# Antibody Fv edits against the protease Prp

The target is the ribosomal processing cysteine protease Prp from Sediminispirochaeta.

Target sequence: MVTVVVSLDEAGIVREMTAEGHALGFAKGENPVCAAVTVLVRTYLRWIEIGGIESVEGEAPKSGVLYASVGKPCRERESLFQGASQFLLTGLSDLHETFPRQCSLRVKRFKE

Starting Fv, with each chain numbered sequentially: VH: EVQLVQSGAEVKKPGASVKVSCKASGYSSAGPIMHWVRQAPGQGLEWMGRIDPNTGETNYAQKFQGRVTMTRDTSISTAYMELSRLRSDDTAVYYCARFLFAYWGQGTLVTVSS VL: QSVLTQPPSVSEAPRQRVTISCSGSSSNILGDSVHWYQQLPGKAPKLLIYYDDLRPAGVSDRFSGSKSGTSASLAISGLQSEDEADYYCAALDDSLAVWVFGGGTKLTVL

Every structure and binding outcome here is a computed prediction, and none has been measured.

## Light-chain Y51F

Here light-chain Y51F lowers predicted binding. In CDR-L2, Y51 hydrogen-bonds to target S93 and rests against S93, L105 and V107. Phenylalanine keeps the hydrophobic contacts with L105 and V107 but loses S93. Nearby, light-chain L54 leaves target L8, while light-chain D53 gains packing against target R109. The hydroxyl probably matters because it ties a ring lying on the target's strand to the neighbouring helix.

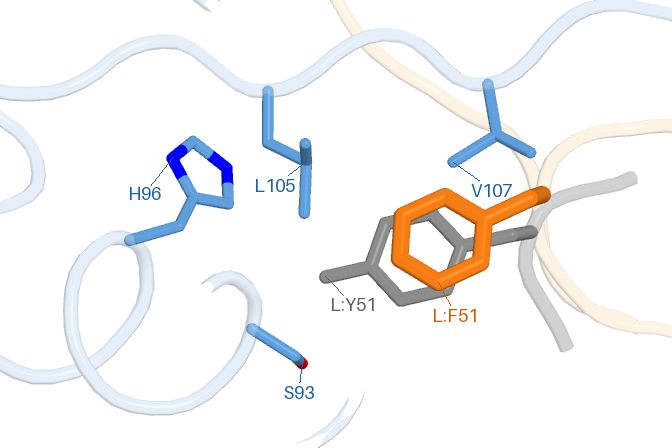
Light-chain Y51F is shown with the old side chain in gray, the new one in orange, and target S93, H96, L105 and V107 in blue. In every panel, a dashed line is a polar contact in that particular model; the text goes by what most predictions agree on, which may be fewer bonds.

## Light-chain G31Y

Carrying light-chain G31Y, the binder is predicted to attach less firmly than the parent sequence. This CDR-L1 glycine only grazes target R106, and tyrosine does no more, while the contact between light-chain L54 and target L8 disappears. The large ring seems to disturb the fit without finding a partner of its own.

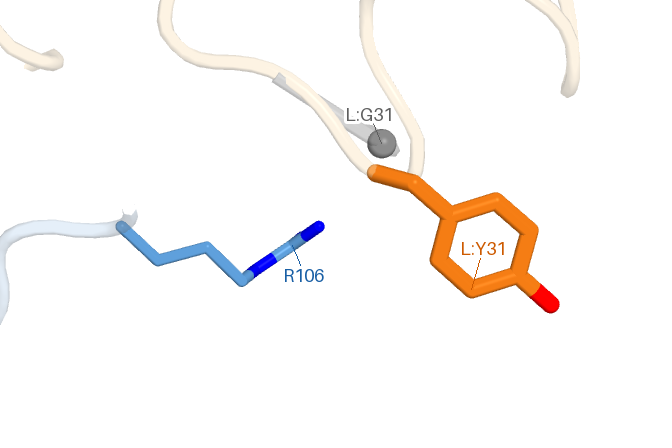
Light-chain G31Y is shown beside target R106.

## Heavy-chain G31S and F99G

With heavy-chain G31S and F99G applied, modelled binding is greatly reduced. G31 in CDR-H1 has no lasting contact with the target, and F99 in CDR-H3 only brushes target D94 and E97. The mutant cannot be placed reliably on the target. Exchanging an aromatic ring for glycine may loosen CDR-H3, but the effects of the two edits cannot be separated.

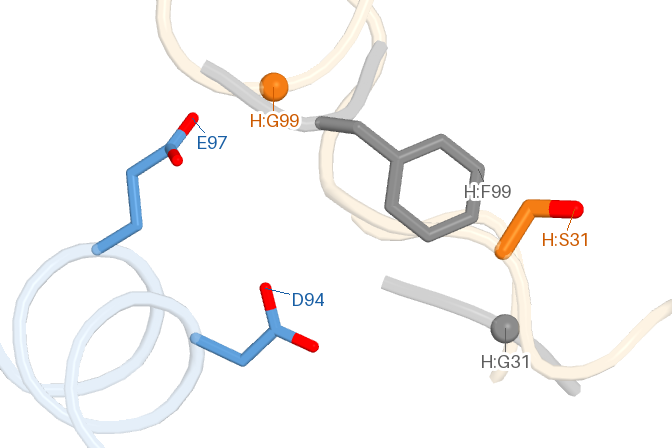
Heavy-chain F99G and G31S are shown with target D94 and E97.

## Light-chain Y51S and L92A

Given light-chain Y51S and L92A, the mutant is expected to fall far short of the parent sequence in binding. Serine lacks the ring that Y51 lays against target S93, L105 and V107, and alanine shortens a CDR-L3 residue at the edge of target H96 and P100. No dependable binding arrangement emerges. Losing the tyrosine is a plausible cause, in view of Y51F, although L92A may contribute.

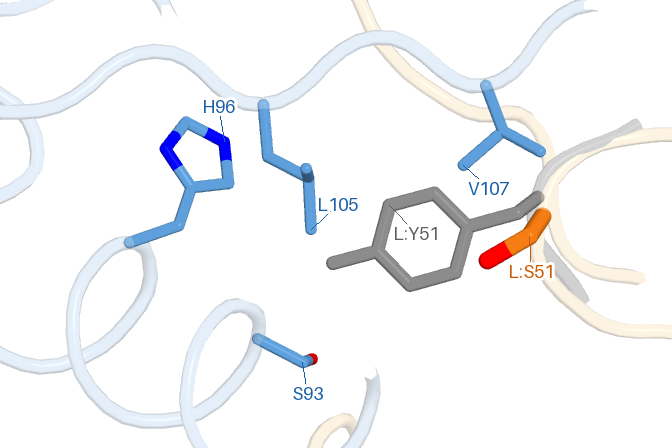
Light-chain Y51S is overlaid on the parent pose, with target S93, H96, L105 and V107.

## Heavy-chain F99W and light-chain S33R

With heavy-chain F99W and light-chain S33R in place, predicted binding falls sharply. Both original residues make only marginal contact, heavy-chain F99 with target D94 and E97, and light-chain S33, in CDR-L1, with target L105. The mutant's position on the target is uncertain. Both replacements are larger, so crowding at either site is a possible explanation.

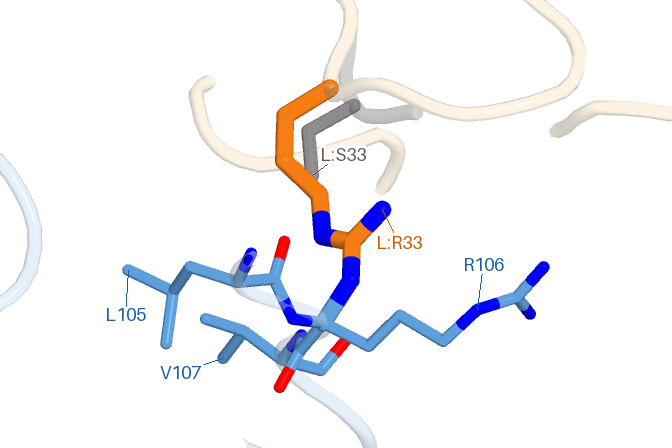
Light-chain S33R is shown with target L105, R106 and V107.

## Heavy-chain H35R

The computed interaction between the target and the heavy-chain H35R mutant is about as strong as that of the parent sequence. H35 in CDR-H1 hydrogen-bonds to target E97, whereas arginine forms salt bridges with both D94 and E97, and the binder shifts. Heavy-chain P32 now meets target T90, and heavy-chain I33 gains packing and a backbone hydrogen bond with target D94.

In exchange, heavy-chain I33 leaves target E97 and T98, and light-chain Y51 loses its hydrogen bond to target S93. A positive charge suits this acidic helix face, but the gains and losses appear to cancel. The edit is not kept.

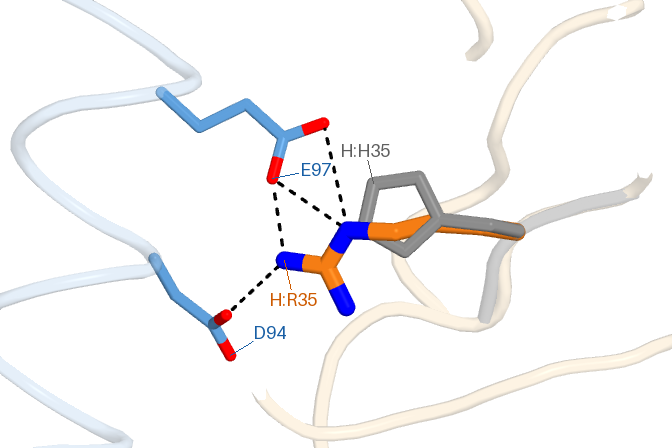
Heavy-chain H35R is shown with target D94 and E97, the old binder overlaid on the new pose.

## Light-chain A97I

Here light-chain A97I keeps predicted binding roughly steady. Alanine at this CDR-L3 position sits against P100 and R101 in a target loop, and isoleucine meets the same residues. There seems to be room for a branched side chain but little to gain from it, and the parent sequence retains alanine.

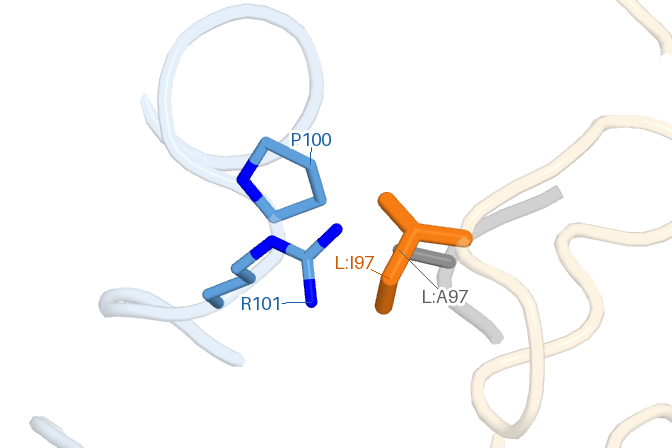
Light-chain A97I is shown with target P100 and R101.

## Light-chain S33D

Carrying light-chain S33D, the binder is expected to attach far less firmly. Serine makes only glancing contact with target L105, yet this edit alone leaves the complex without a reliable structure. So slight a contact does not explain the loss. One possibility is that a charged group is poorly accommodated beside the target's hydrophobic L105 and the already acidic light-chain D32.

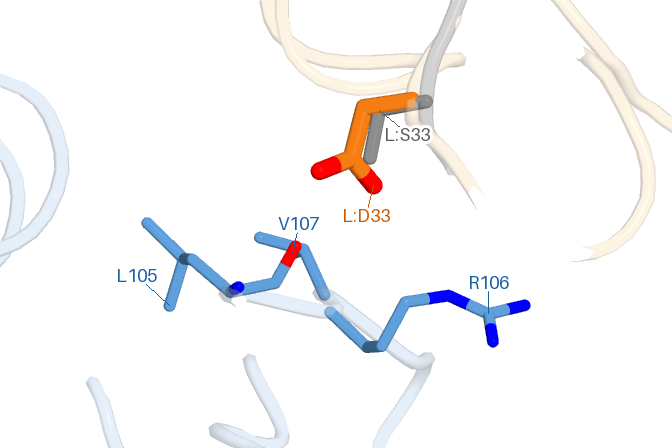
Light-chain S33D is overlaid on the parent pose, with target L105, R106 and V107.

## Heavy-chain R50K

With heavy-chain R50K applied, predicted binding is severely reduced. R50 in CDR-H2 lies just within reach of target E97, T98 and P100, and the lysine mutant has no trustworthy placement. Because the positive charge is preserved, arginine's length or its flat, hydrogen-bonding guanidinium group is probably what counts, either at the interface or within the antibody.

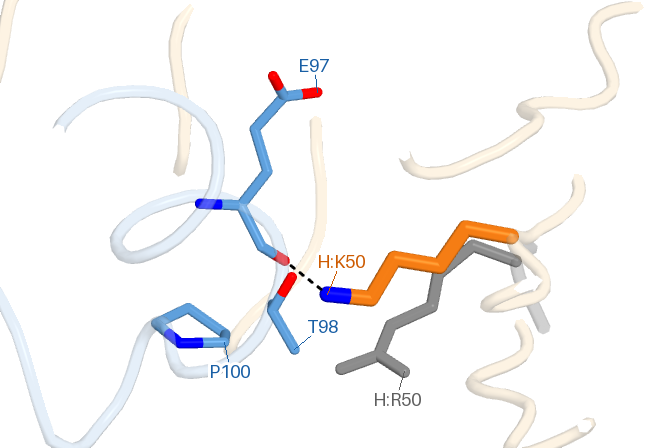
Heavy-chain R50K is shown with target E97, T98 and P100.

## Light-chain S33G and L54N

Given light-chain S33G and L54N, the mutant is expected to bind much more weakly than the parent sequence. S33 skims target L105, and L54 in CDR-L2 makes a hydrophobic contact with target L8. How the mutant would sit is unresolved. Asparagine may be too polar for that strand surface, and glycine may loosen CDR-L1, but neither edit is tested alone.

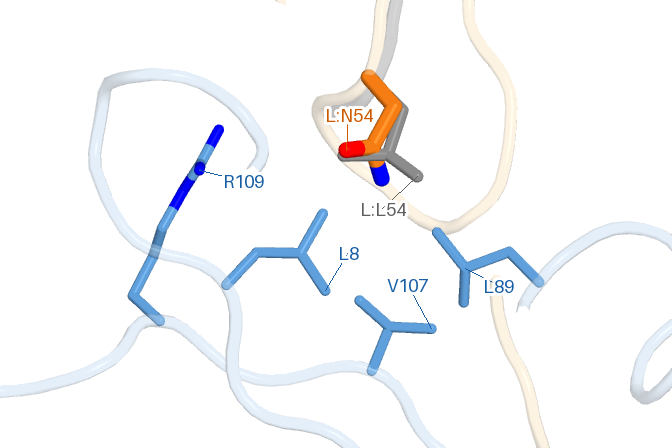
Light-chain L54N is overlaid on the parent pose, with target L8, L89, V107 and R109.

## Light-chain D32Q and A97K

With light-chain D32Q and A97K in place, modelled binding falls steeply. D32 in CDR-L1 hydrogen-bonds to target H96, and A97 rests against target P100 and R101. The new complex is too uncertain for its contacts to be read. Glutamine could spoil the hydrogen bond, and lysine could be repelled by target R101, so either edit might be responsible.

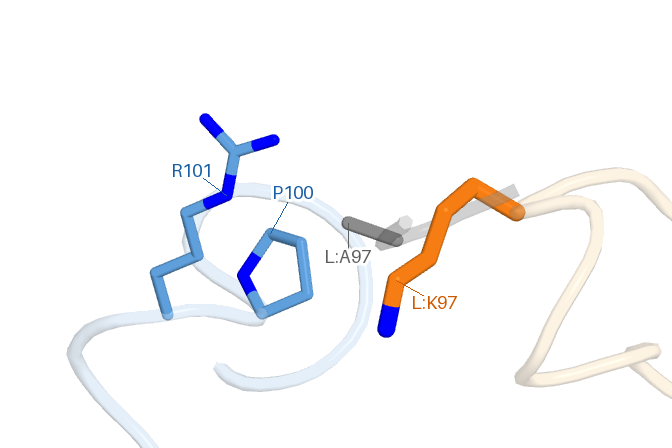
Light-chain A97K is shown with target P100 and R101.

## Heavy-chain P32N

The predicted interaction with the target is essentially unaffected by heavy-chain P32N. Proline and asparagine at this CDR-H1 position both make only faint contact with target D94. The loop apparently manages without proline's rigidity, while the amide finds no hydrogen bond to the target. Proline stays in the parent sequence.

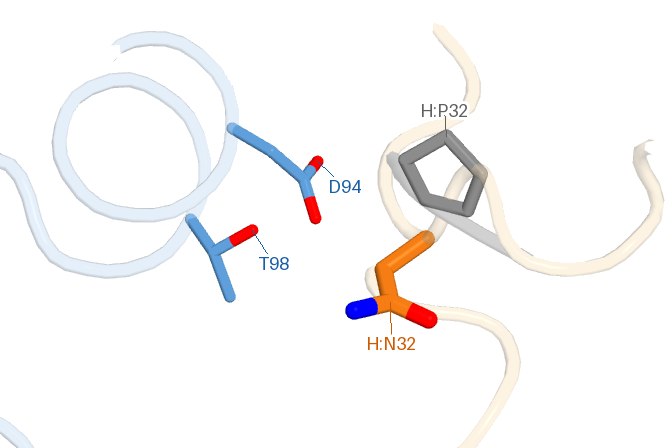
Heavy-chain P32N is shown with target D94 and T98.

## Heavy-chain L100R and light-chain L96Y

Here heavy-chain L100R and light-chain L96Y greatly lower predicted binding. Both leucines form hydrogen bonds through their backbones, L100 in CDR-H3 to target E97 and L96 in CDR-L3 to target R101. The mutant yields no credible bound arrangement. Backbone bonds can survive a substitution in principle, so the larger side chains may be displacing one or both loops.

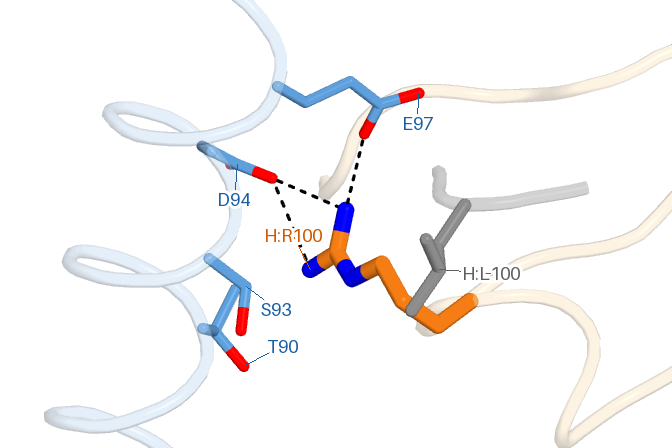
Heavy-chain L100R is shown with target T90, S93, D94 and E97.

## Light-chain L30F and L92H

Carrying light-chain L30F and L92H, the binder is predicted to hold the target far less firmly. L30 in CDR-L1 lightly contacts target R106, as L92 does target H96 and P100. The mutant's placement is unreliable, and these slight contacts do not account for that. The leucines may support the shapes of their loops in a way that rings do not.

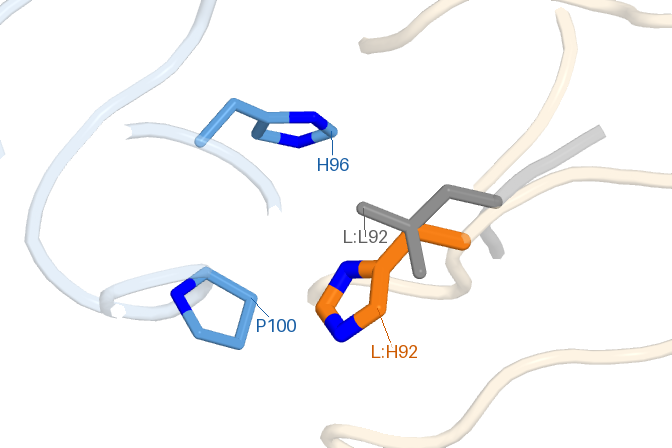
Light-chain L92H is shown with target H96 and P100.

## Light-chain Y51R and L92T

With light-chain Y51R and L92T applied, computed binding is heavily reduced. Arginine puts a flexible, charged side chain where tyrosine bonds to target S93 and covers L105 and V107. Threonine puts a shorter, polar one near target H96 and P100. No convincing complex results. The outcome fits a preference for tyrosine at light-chain position 51, though L92 is never changed alone and its share is unknown.

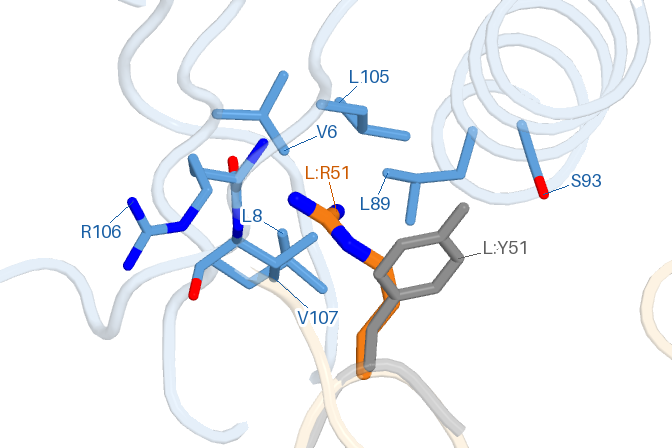
Light-chain Y51R is overlaid on the parent pose, with target residues including S93, L105 and V107.

## Light-chain S95W

Given light-chain S95W, the mutant is expected to roughly equal the parent sequence in binding. S95 in CDR-L3 has no consistent target contact, and even tryptophan only just reaches target R101. The position probably lies at the rim of the interface, where bulk costs little and adds little. The edit is not carried forward.

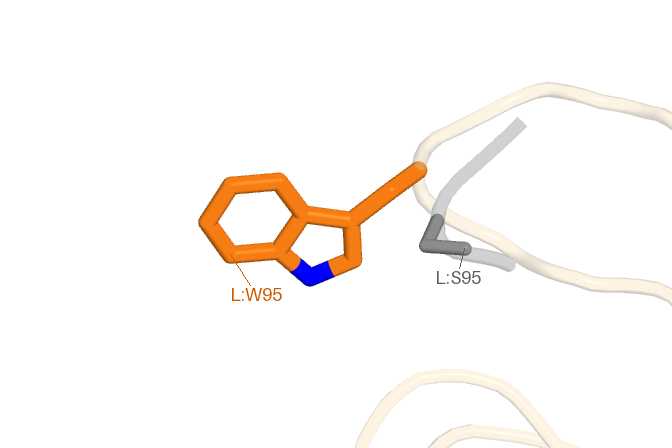
Light-chain S95W is shown with no target residue near enough to draw.

## Heavy-chain I33V and light-chain G31A

With heavy-chain I33V and light-chain G31A in place, predicted binding rises. Valine in CDR-H1 keeps isoleucine's packing against target E97 and T98 with one carbon fewer. Alanine in CDR-L1 has no persistent contact, where glycine grazes target R106. The contacts do not explain the gain. Valine may fit the helix more comfortably, or alanine may steady its loop, and neither can be credited separately. Both edits enter the parent sequence.

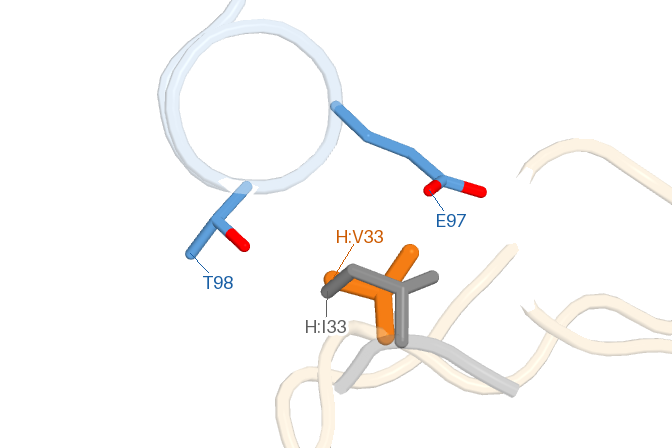
Heavy-chain I33V is shown with target E97 and T98.

## Light-chain D53F

The modelled interaction with the target benefits when light-chain D53F is added to the new parent sequence. Aspartate in CDR-L2 forms a salt bridge with target R109, whereas phenylalanine lies along target V107, K108 and R109. A hydrogen bond that the parent sequence makes from light-chain Y50 to target Q86 is also lost.

Lysine and arginine have long hydrocarbon stems, so even a charged strand can offer a surface for a ring. Covering that surface probably outweighs the lost polar bonds, which must compete with water. The edit is kept.

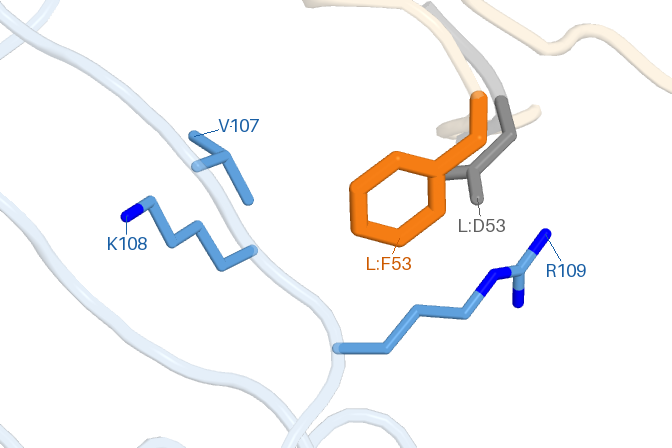
Light-chain D53F is shown with target V107, K108 and R109.

## Heavy-chain I33V with light-chain G31A and D53F

The best design carries these three edits. It is predicted to bind far better than the starting Fv, and its interface is modelled with confidence.

Final Fv: VH: EVQLVQSGAEVKKPGASVKVSCKASGYSSAGPVMHWVRQAPGQGLEWMGRIDPNTGETNYAQKFQGRVTMTRDTSISTAYMELSRLRSDDTAVYYCARFLFAYWGQGTLVTVSS VL: QSVLTQPPSVSEAPRQRVTISCSGSSSNILADSVHWYQQLPGKAPKLLIYYDFLRPAGVSDRFSGSKSGTSASLAISGLQSEDEADYYCAALDDSLAVWVFGGGTKLTVL

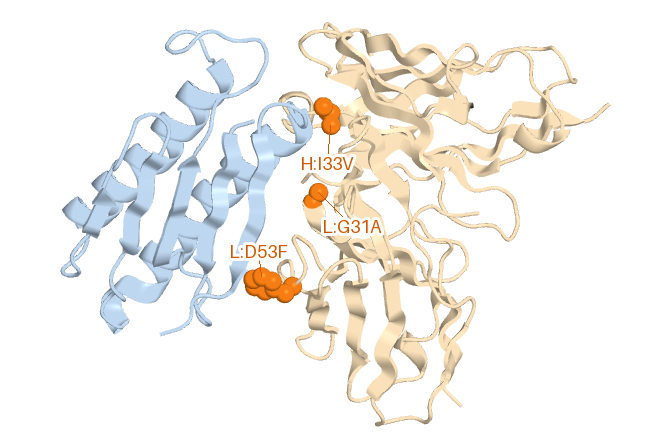
The whole final complex is shown with the target in pale blue, the binder in pale orange, and side chains that differ from the start as orange spheres.

## What Prp wants from a binder

The predictions favor hydrogen bonds and compact packing along the target helix from S93 to T98. In the final design, heavy-chain H35 and the backbone of heavy-chain L100 bond to target E97, heavy-chain R50 to the backbone of target T98, and light-chain D32 to target H96. Heavy-chain P32 rests against target D94, and heavy-chain V33 against target E97 and T98. At the adjoining loop, the backbone of light-chain L96 bonds to target R101, and alanine at light-chain position 97 is enough to meet target P100 and R101.

On the target strand from L105 to R109, they favor aromatic and hydrophobic side chains from CDR-L2. Light-chain Y51 supplies both a ring for the strand and a hydroxyl for target S93, light-chain F53 does better than a salt-bridging aspartate, and light-chain L54 now sits against target V107.

They argue against replacing light-chain Y51, putting aspartate at light-chain position 33, or exchanging heavy-chain R50 even for lysine. Heavy-chain F99 and light-chain L92 also call for caution, although that evidence comes only from paired edits. A residue with little target contact is not necessarily free to change, and extra salt bridges or bulk at the rim need not improve predicted binding.